# Substitutions in a minibinder against a PIN domain-containing protein

The target is a PIN domain-containing protein from Lentisphaerota.

Target sequence: MKLLVGTDILIDVALDRMPFSNDASLLLDKLEMRQADGFIAWHSLSNLYYICSSSVHDRKLKGYIKELLLFLSVSETTTKDAIHALDLNVGDFEDAMQISAAISCKADYMVTRNIRDFKHSPVPAYLPGEMIGIIDRNL

Starting binder sequence: MEHRKQLAKKAWKLLKKIKAGEKLTPEEMENYRRFKPYLEDVMRVVGLTEEDVVGMSTEEFEEVLEEYAEIMKERAKQ

Structure prediction before any mutation:
């Protein structure tokens, strides 16, 4: 089972944004335990760093990213995937880039808090708590 | 590791509430049930009891979490 992890999930954990960080942290632990194969979009790292940098010191933030990359893989994307993202019927282009990344790694699901933003995604999107339930049923 | 430390810290804060005689909300009770294993793993790996950790300041417990993380990193290297 391949799962693309939304940028918002990573930020929720990095900033401990309550109550959302609870399920996000539990989900990341399941991915670290290899109960599913976790992927992220390349640009999600830039957004994560930029959004968190005012609250989290550079060394700690880079350490967090390094730890994530021990068990999350960056979806391999090129020019063709960026072009594909431009063609998606999605209001937010950054979300379109995440969907294109999910398609590129052949993700079965995406996980995000903002499932309304992904309602037209060809890859089904779930809340972290729902995704935990899906992972647990497939064990 | 960061998410595991956060889950353990959340369980630790709830444990302090319990030991202080505070009533947990239904949401807090469910969170404690889900997060308690992470606190228990920290205590087991570092060699501490509930009595040891309940008396700690936040700064002291954060030091315990860093020790836990270092031990777990070393174990991962074999």
């Amino acid at each position: 089972m391949k799962l693309l992890v939304g940028t918002d999930i990573l930020i929720d954990v990095a900033l401990d944004r309550m109550p959302f960080s609870n399920d996000a942290s539990l989900l990341l632990d399941k991915l670290e335990m290899r109960q599913a194969d976790g992927f992220i979009a390349w640009h999600s790292l830039s957004n994560l760093y930029y959004i968190c940098s005012s609250s989290v010191h550079d060394r700690k933030l880079k350490g967090y990213i390094k730890e994530l990359l021990l068990f999350l893989s960056v979806s391999e994307t090129t020019t063709k995937d960026a072009i594909h993202a431009l063609d998606l019927n999605v209001g937010d282009f950054e979300d379109a880039m995440q969907i294109s990344a999910a398609i590129s790694c052949k993700a079965d699901y995406m996980v995000t808090r903002n499932i309304r933003d992904f309602k037209h995604s060809p890859v089904p999107a779930y809340l972290p708590g729902e995704m935990i339930g899906i992972i647990d049923r497939n064990l | 590791m960061e998410h595991r430390k956060q889950l353990a810290k959340k369980a630790w804060k709830l444990l302090k509430k319990i030991k202080a005689g505070e009533k947990l909300t239904p949401e807090e009770m469910e969170n404690y049930r889900r997060f308690k294993p992470y606190l228990e793993d920290v205590m087991r790996v570092v060699g501490l009891t509930e009595e040891d950790v309940v008396g700690m300041s936040t700064e002291e417990f954060e030091e315990v979490l860093e020790e836990y993380a270092e031990i777990m990193k070393e174990r991962a290297k074999q």

All structures and binding changes here are computational predictions, with no measurement to confirm them.

## His3→Ser, Arg4→Asn, Gln6→Asn

Problem: Binder His3 touches target Ser25, Leu28, Asp29 and Phe71 and hydrogen-bonds to Glu32. Arg4 salt-bridges to target Asp29, while Gln6 meets target Asp16 and the Val13 backbone. Is binding tighter, looser or the same after these substitutions?

Solution: Much looser, by prediction, so the parent sequence stays. No reliable pose emerges, but the shorter side chains may fail to reach their partners.

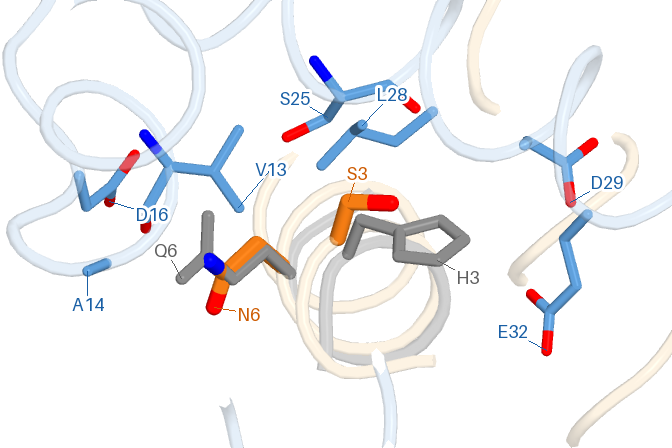
His3→Ser and Gln6→Asn are overlaid on the parent pose near target Val13, Asp16 and Glu32, with old side chains gray, new ones orange and target residues blue. Dashes in these pictures mark polar contacts in a single prediction; the text follows the consensus of the predictions, so the two can differ.

## Met1→Gln, Arg4→Lys, Leu7→Met

Problem: The binder's Met1 backbone hydrogen-bonds to target Glu67, Arg4 pairs with target Asp29, and Leu7 rests against target Ser25 and Leu26. Do these substitutions strengthen binding?

Solution: No, predicted binding gets far weaker, and the variant cannot be placed with confidence. Lysine keeps the charge and methionine stays hydrophobic, so shape may matter at positions 4 and 7.

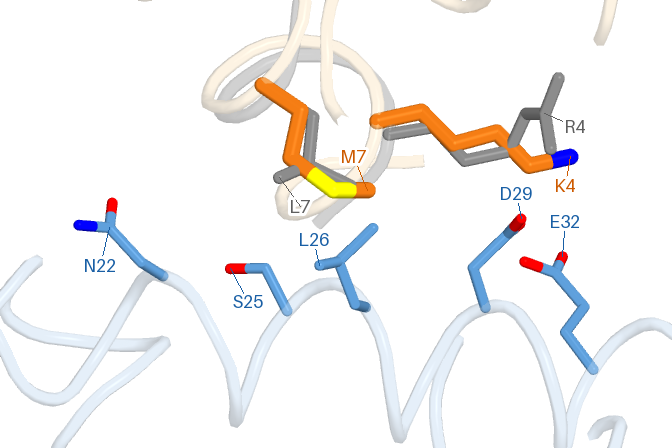
Leu7→Met and Arg4→Lys appear beside target Ser25, Leu26 and Asp29.

## Glu2→Leu, Gln6→Asn, Lys10→His

Problem: Binder Glu2 contacts target Tyr64 and Glu67, and Gln6 meets target Val13 and Asp16. Lys10 salt-bridges to target Asp16 and hydrogen-bonds to Ser21 and Asn22. Would you call this variant a stronger or weaker binder?

Solution: Stronger, as modelled, and it becomes the parent sequence. Leu2 lies against target Ala14 and Tyr64, Asn6 keeps glutamine's contacts, and His10 hydrogen-bonds to target Asp16 and Asn22 while touching Met18. The added nonpolar contact plausibly helps, though no single substitution can take the credit.

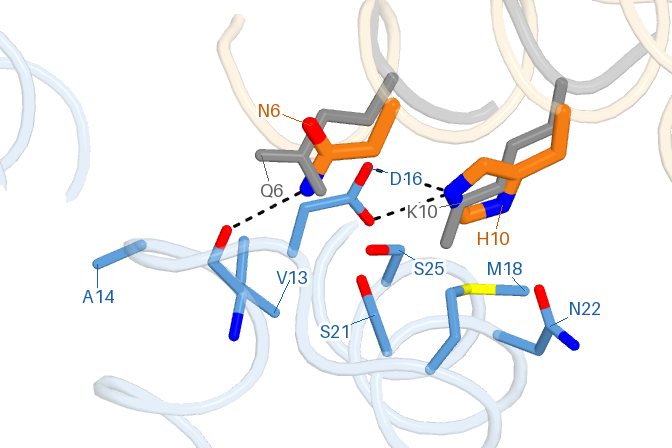
Lys10→His and Gln6→Asn are shown with target Val13, Asp16, Met18 and Asn22.

## His10→Arg, Asn31→His, Tyr38→Arg

Problem: Binder His10 contacts target Asp16, Met18 and Asn22, the last of which Asn31 grazes. Tyr38 leans on target Leu26 and hydrogen-bonds to Asp29. What happens to binding in this variant?

Solution: It is predicted to go down. Arg10 and Arg38 form salt bridges to target Asp16 and Asp29 respectively, but binder Arg4 and Arg34 lose theirs to Asp29 and Asp23. His31 remains peripheral. The added charges may displace existing pairings.

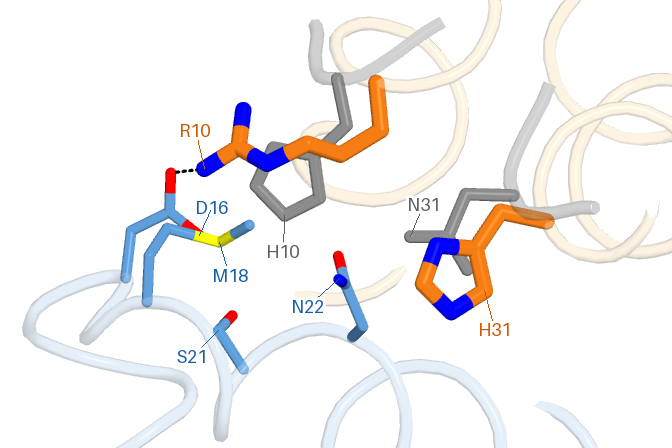
His10→Arg and Asn31→His appear near target Asp16, Met18 and Asn22.

## Arg4→Tyr, Arg34→Lys

Problem: In the parent sequence, Arg4 pairs with target Asp29 and Glu32, while Arg34 pairs with target Asp23 and touches Leu26. After these substitutions, does the binder bind more or less avidly?

Solution: Far less avidly, the prediction suggests. Lys34 preserves arginine's contacts, but Tyr4 only brushes target Asp29. Losing the charge at position 4 is the likelier cause, despite a new bridge from binder Lys9 to target Asp16.

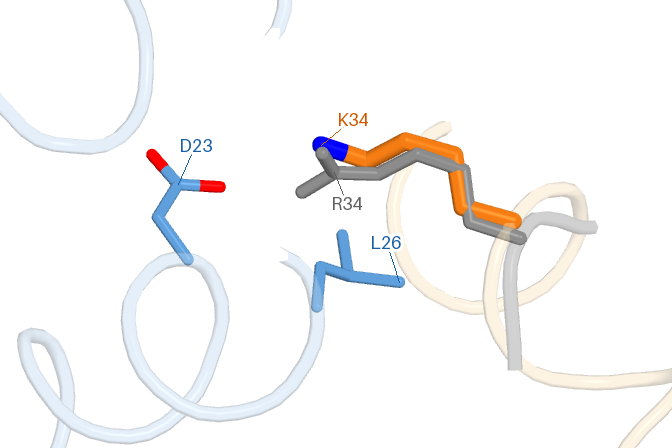
Arg34→Lys is drawn with target Asp23 and Leu26.

## Leu2→Tyr, Leu7→Phe, Phe35→Tyr

Problem: Binder Leu2 sits against target Ala14 and Tyr64, Leu7 against target Ser25 and Leu26, and Phe35 against target Asn22 and Leu26. What happens if we go with these aromatic replacements?

Solution: Computed binding gets much weaker, with no dependable pose. The larger side chains may crowd the interface.

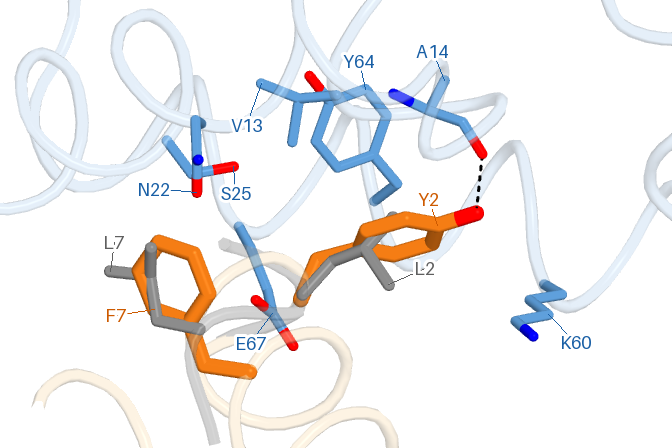
Leu2→Tyr and Leu7→Phe appear with target Ala14, Ser25 and Tyr64.

## Arg4→Ser, Asn31→His

Problem: Binder Arg4 bridges target Asp29 and Glu32, while Asn31 hardly reaches target Asn22. What is the verdict: tighter, looser or the same?

Solution: Far looser, as computed. His31 settles against target Asn22, but Ser4 scarcely reaches Asp29. Binder Arg34 also loses target Asp23, and Tyr38 loses target Leu26. A short, neutral serine probably cannot replace arginine between two carboxylates.

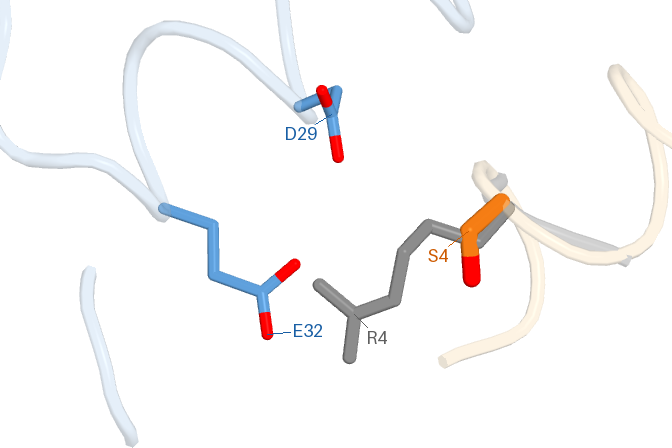
Arg4→Ser is shown beside target Asp29 and Glu32.

## Met1→His, His10→Phe

Problem: The binder's Met1 backbone bonds to target Glu67, and His10 hydrogen-bonds to target Asp16 and Asn22 beside Met18. Does this pair of substitutions strengthen binding?

Solution: No, modelled binding weakens greatly. His1 contacts target Glu32 and Glu67, while Phe10 touches target Met18 and Asn22 without histidine's hydrogen bonds. Their loss may contribute, along with binder Arg34 and Tyr38 leaving target Leu26.

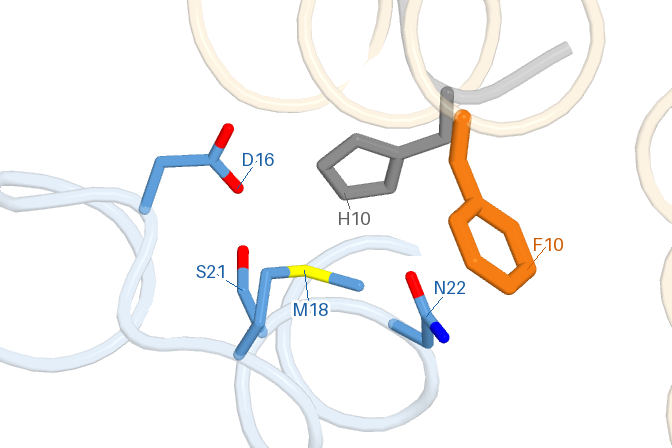
His10→Phe is drawn among target Asp16, Met18, Ser21 and Asn22.

## Leu2→Ser, Leu7→Ile, His10→Ile

Problem: Binder Leu2 touches target Ala14 and Tyr64, Leu7 meets target Ser25 and Leu26, and His10 engages target Asp16, Met18 and Asn22. Would these substitutions make a stronger or weaker binder?

Solution: A much weaker one is predicted, and its placement is uncertain. Serine offers little nonpolar surface, while isoleucine branches near the backbone and lacks hydrogen-bonding groups, so all three could contribute.

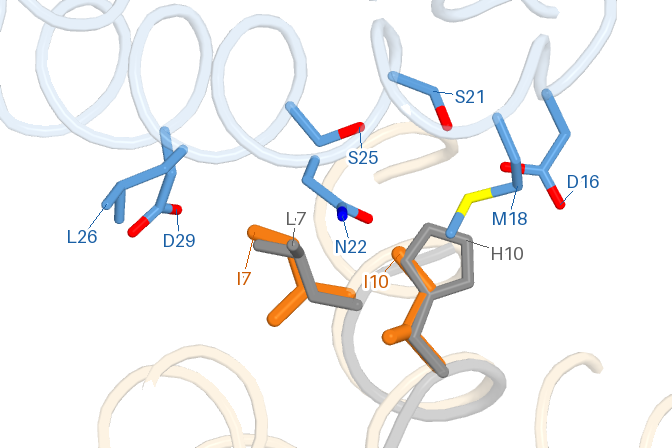
His10→Ile and Leu7→Ile appear near target Asp16, Asn22, Ser25 and Leu26.

## His3→Lys, Asn6→His, Arg34→Ile

Problem: Binder His3 nestles by target Leu28, Glu32 and Phe71, Asn6 bonds to the target's Val13 backbone, and Arg34 pairs with target Asp23. What happens to binding in this variant?

Solution: It is expected to fall sharply, and no trustworthy pose shows why. Isoleucine cannot form the salt bridge, and the other replacements may fit poorly.

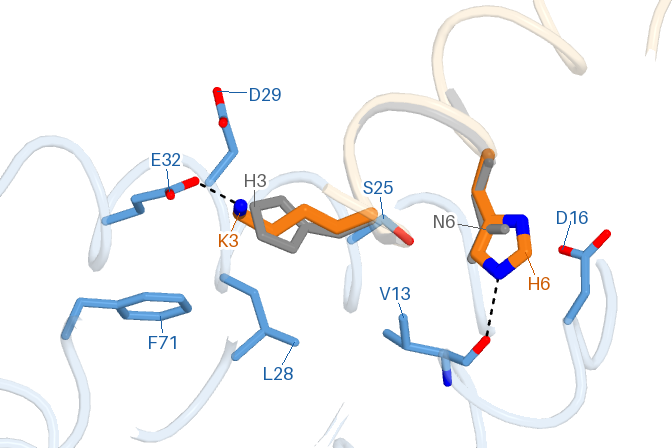
His3→Lys and Asn6→His are shown with target Val13, Leu28, Glu32 and Phe71.

## Leu2→Lys, His3→Gln, Phe35→Trp

Problem: Binder Leu2 touches target Ala14 and Tyr64, His3 reaches target Glu32 and Phe71 among others, and Phe35 covers target Asn22 and Leu26. Does the variant bind more or less avidly?

Solution: Less avidly, by prediction. Lys2 adds target Val13, and Gln3 keeps the Glu32 bond but loses Phe71. Trp35 contacts target Met18 and Asn22 but leaves Leu26, as does binder Arg34. Reduced hydrophobic packing may outweigh the gains.

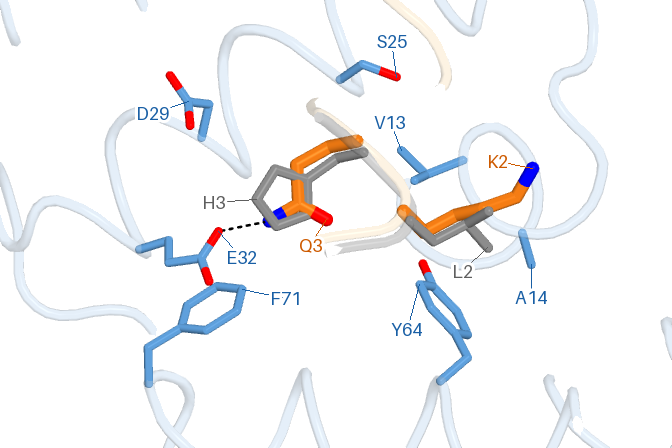
His3→Gln and Leu2→Lys appear with target Ala14, Glu32, Tyr64 and Phe71.

## Arg4→Gln, Asn31→Phe, Lys73→Leu

Problem: Binder Arg4 salt-bridges to target Asp29 and Glu32, while Asn31 and Lys73 skim target Asn22 and Glu67 respectively. What happens if we make these substitutions?

Solution: Predicted binding gets far weaker. Gln4 hydrogen-bonds to both of arginine's partners, Phe31 rests on target Asn22, and Leu73 has no lasting contact. Binder Arg34 loses its bridge to target Asp23. Neutral hydrogen bonds seem a poor exchange for charge pairing.

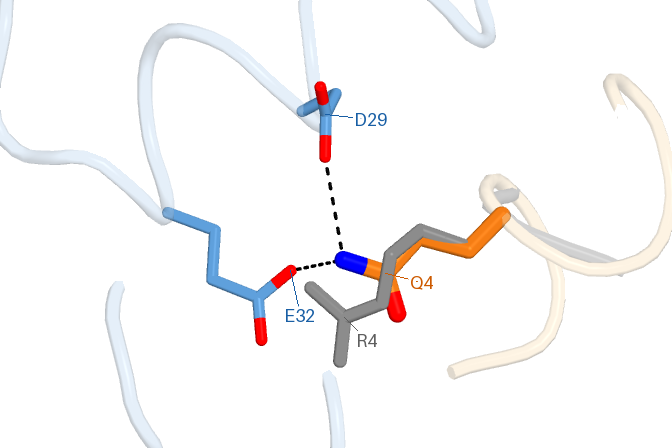
Arg4→Gln is drawn beside target Asp29 and Glu32.

## Lys13→Gln, Met29→Arg

Problem: Neither Lys13 in the binder's first helix nor Met29 in its second consistently touches the target. Is binding tighter, looser or the same with both replaced?

Solution: Tighter, by prediction, and this variant becomes the parent sequence. The new residues also lack steady contacts, so the interface does not explain the gain.

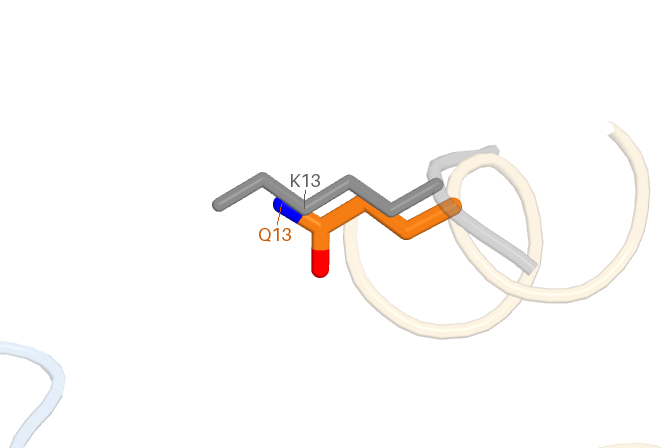
Lys13→Gln is shown with no target residue close enough to draw.

## Leu7→Ala, Asn31→Thr, Phe35→Asn

Problem: Binder Leu7 and Phe35 share target Leu26 and also touch Ser25 and Asn22 respectively, while Asn31 grazes target Asn22. Do these substitutions strengthen binding?

Solution: No, computed binding drops steeply. Ala7 loses steady contact, Thr31 stays marginal, and Asn35 hydrogen-bonds to target Asn22, while binder His10 stops doing so. Uncovering target Leu26 is a likely cause.

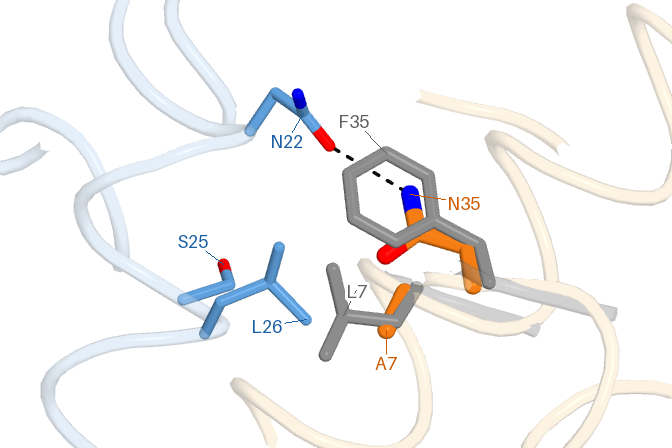
Phe35→Asn and Leu7→Ala appear with target Asn22, Ser25 and Leu26.

## His10→Met, Tyr38→His

Problem: Binder His10 hydrogen-bonds to target Asp16 and Asn22 and touches Met18 and Ser21, while Tyr38 spans target Leu26 and Asp29. Would you call the result stronger or weaker?

Solution: Much weaker, as modelled. Met10 retains only target Met18, and His38 only target Asp29. The cost probably reflects lost hydrogen bonds at position 10 and less cover for target Leu26.

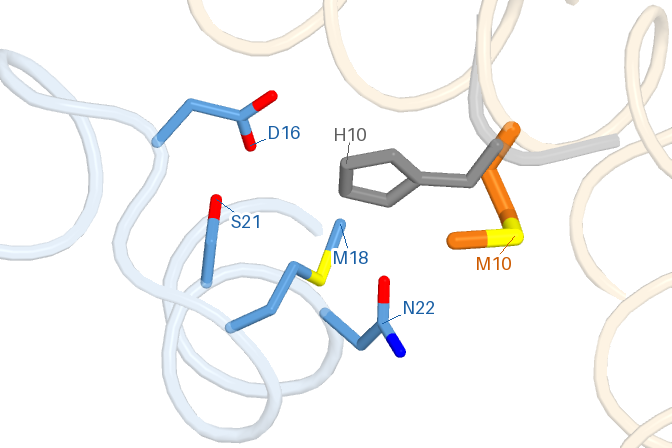
His10→Met is shown among target Asp16, Met18, Ser21 and Asn22.

## His3→Met, His10→Lys

Problem: Binder His3 bonds to target Glu32 and reaches Phe71, while His10 engages target Asp16, Met18, Ser21 and Asn22. What happens to binding in this variant?

Solution: It is expected to go down. Met3 gains target Val13 but loses Phe71, and Lys10 recovers its original polar contacts without target Met18. Binder Arg4 loses its Asp29 bridge and Asn6 its Val13 bond, suggesting that the first helix sits less well on the target.

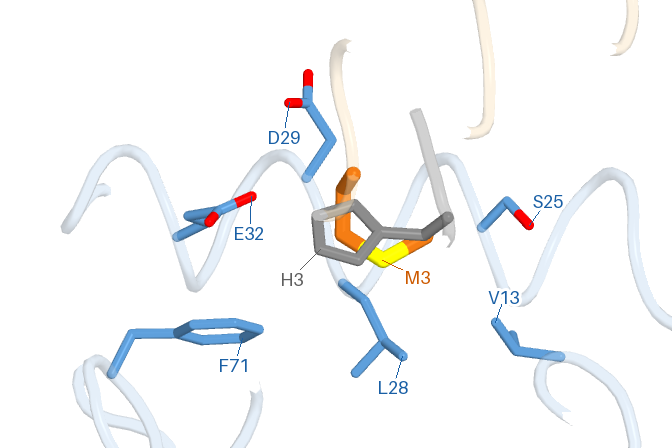
His3→Met appears near target Val13, Leu28, Glu32 and Phe71.

## Lys5→Leu, Met43→Leu, Glu67→Lys

Problem: The binder's Lys5, Met43 and Glu67, in its first, second and fourth helices, make no persistent target contact. After these substitutions, does it bind more or less avidly?

Solution: More avidly, the prediction suggests, and all three are kept. None of the new residues steadily touches the target. An effect on the binder's fold is possible, but contacts offer no explanation.

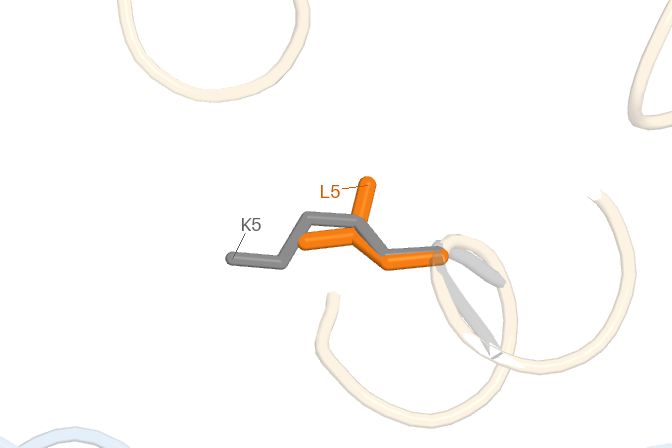
Lys5→Leu is shown with no target residue within drawing range.

## What this target wants from a binder

The best design carries Glu2→Leu, Lys5→Leu, Gln6→Asn, Lys10→His, Lys13→Gln, Met29→Arg, Met43→Leu and Glu67→Lys. It has a confidently modelled interface and is predicted to bind far better than the start.

Final binder sequence: MLHRLNLAKHAWQLLKKIKAGEKLTPEERENYRRFKPYLEDVLRVVGLTEEDVVGMSTEEFEEVLEKYAEIMKERAKQ

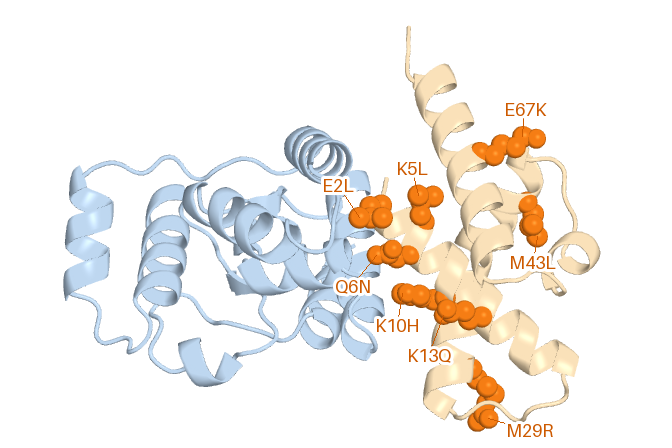
The final complex shows the target in pale blue and the binder in pale orange, with side chains that differ from the start as orange spheres.

On the binder's first helix, the predictions favor leucine at position 2 against target Ala14 and Tyr64, and arginine at 4 for target Asp29. An amide at 6 suits the target's Val13 backbone, and in the final design Asn6 also bonds to target Ser21 and Ser25. Histidines combine packing with hydrogen bonds: His3 with target Phe71 and Glu32, and His10 with target Met18, Asp16 and Asn22.

The predictions also favor surrounding target Leu26 with binder Leu7 and the second helix's Arg34, Phe35 and Tyr38. Arg34 adds a salt bridge to target Asp23, and Tyr38 a hydrogen bond to target Asp29.

They argue against replacing Arg4 or Leu7, putting a nonpolar residue at position 10, or uncovering target Leu26, while substitutions away from the interface can help. Every variant changes several residues at once, so each of these preferences remains an inference.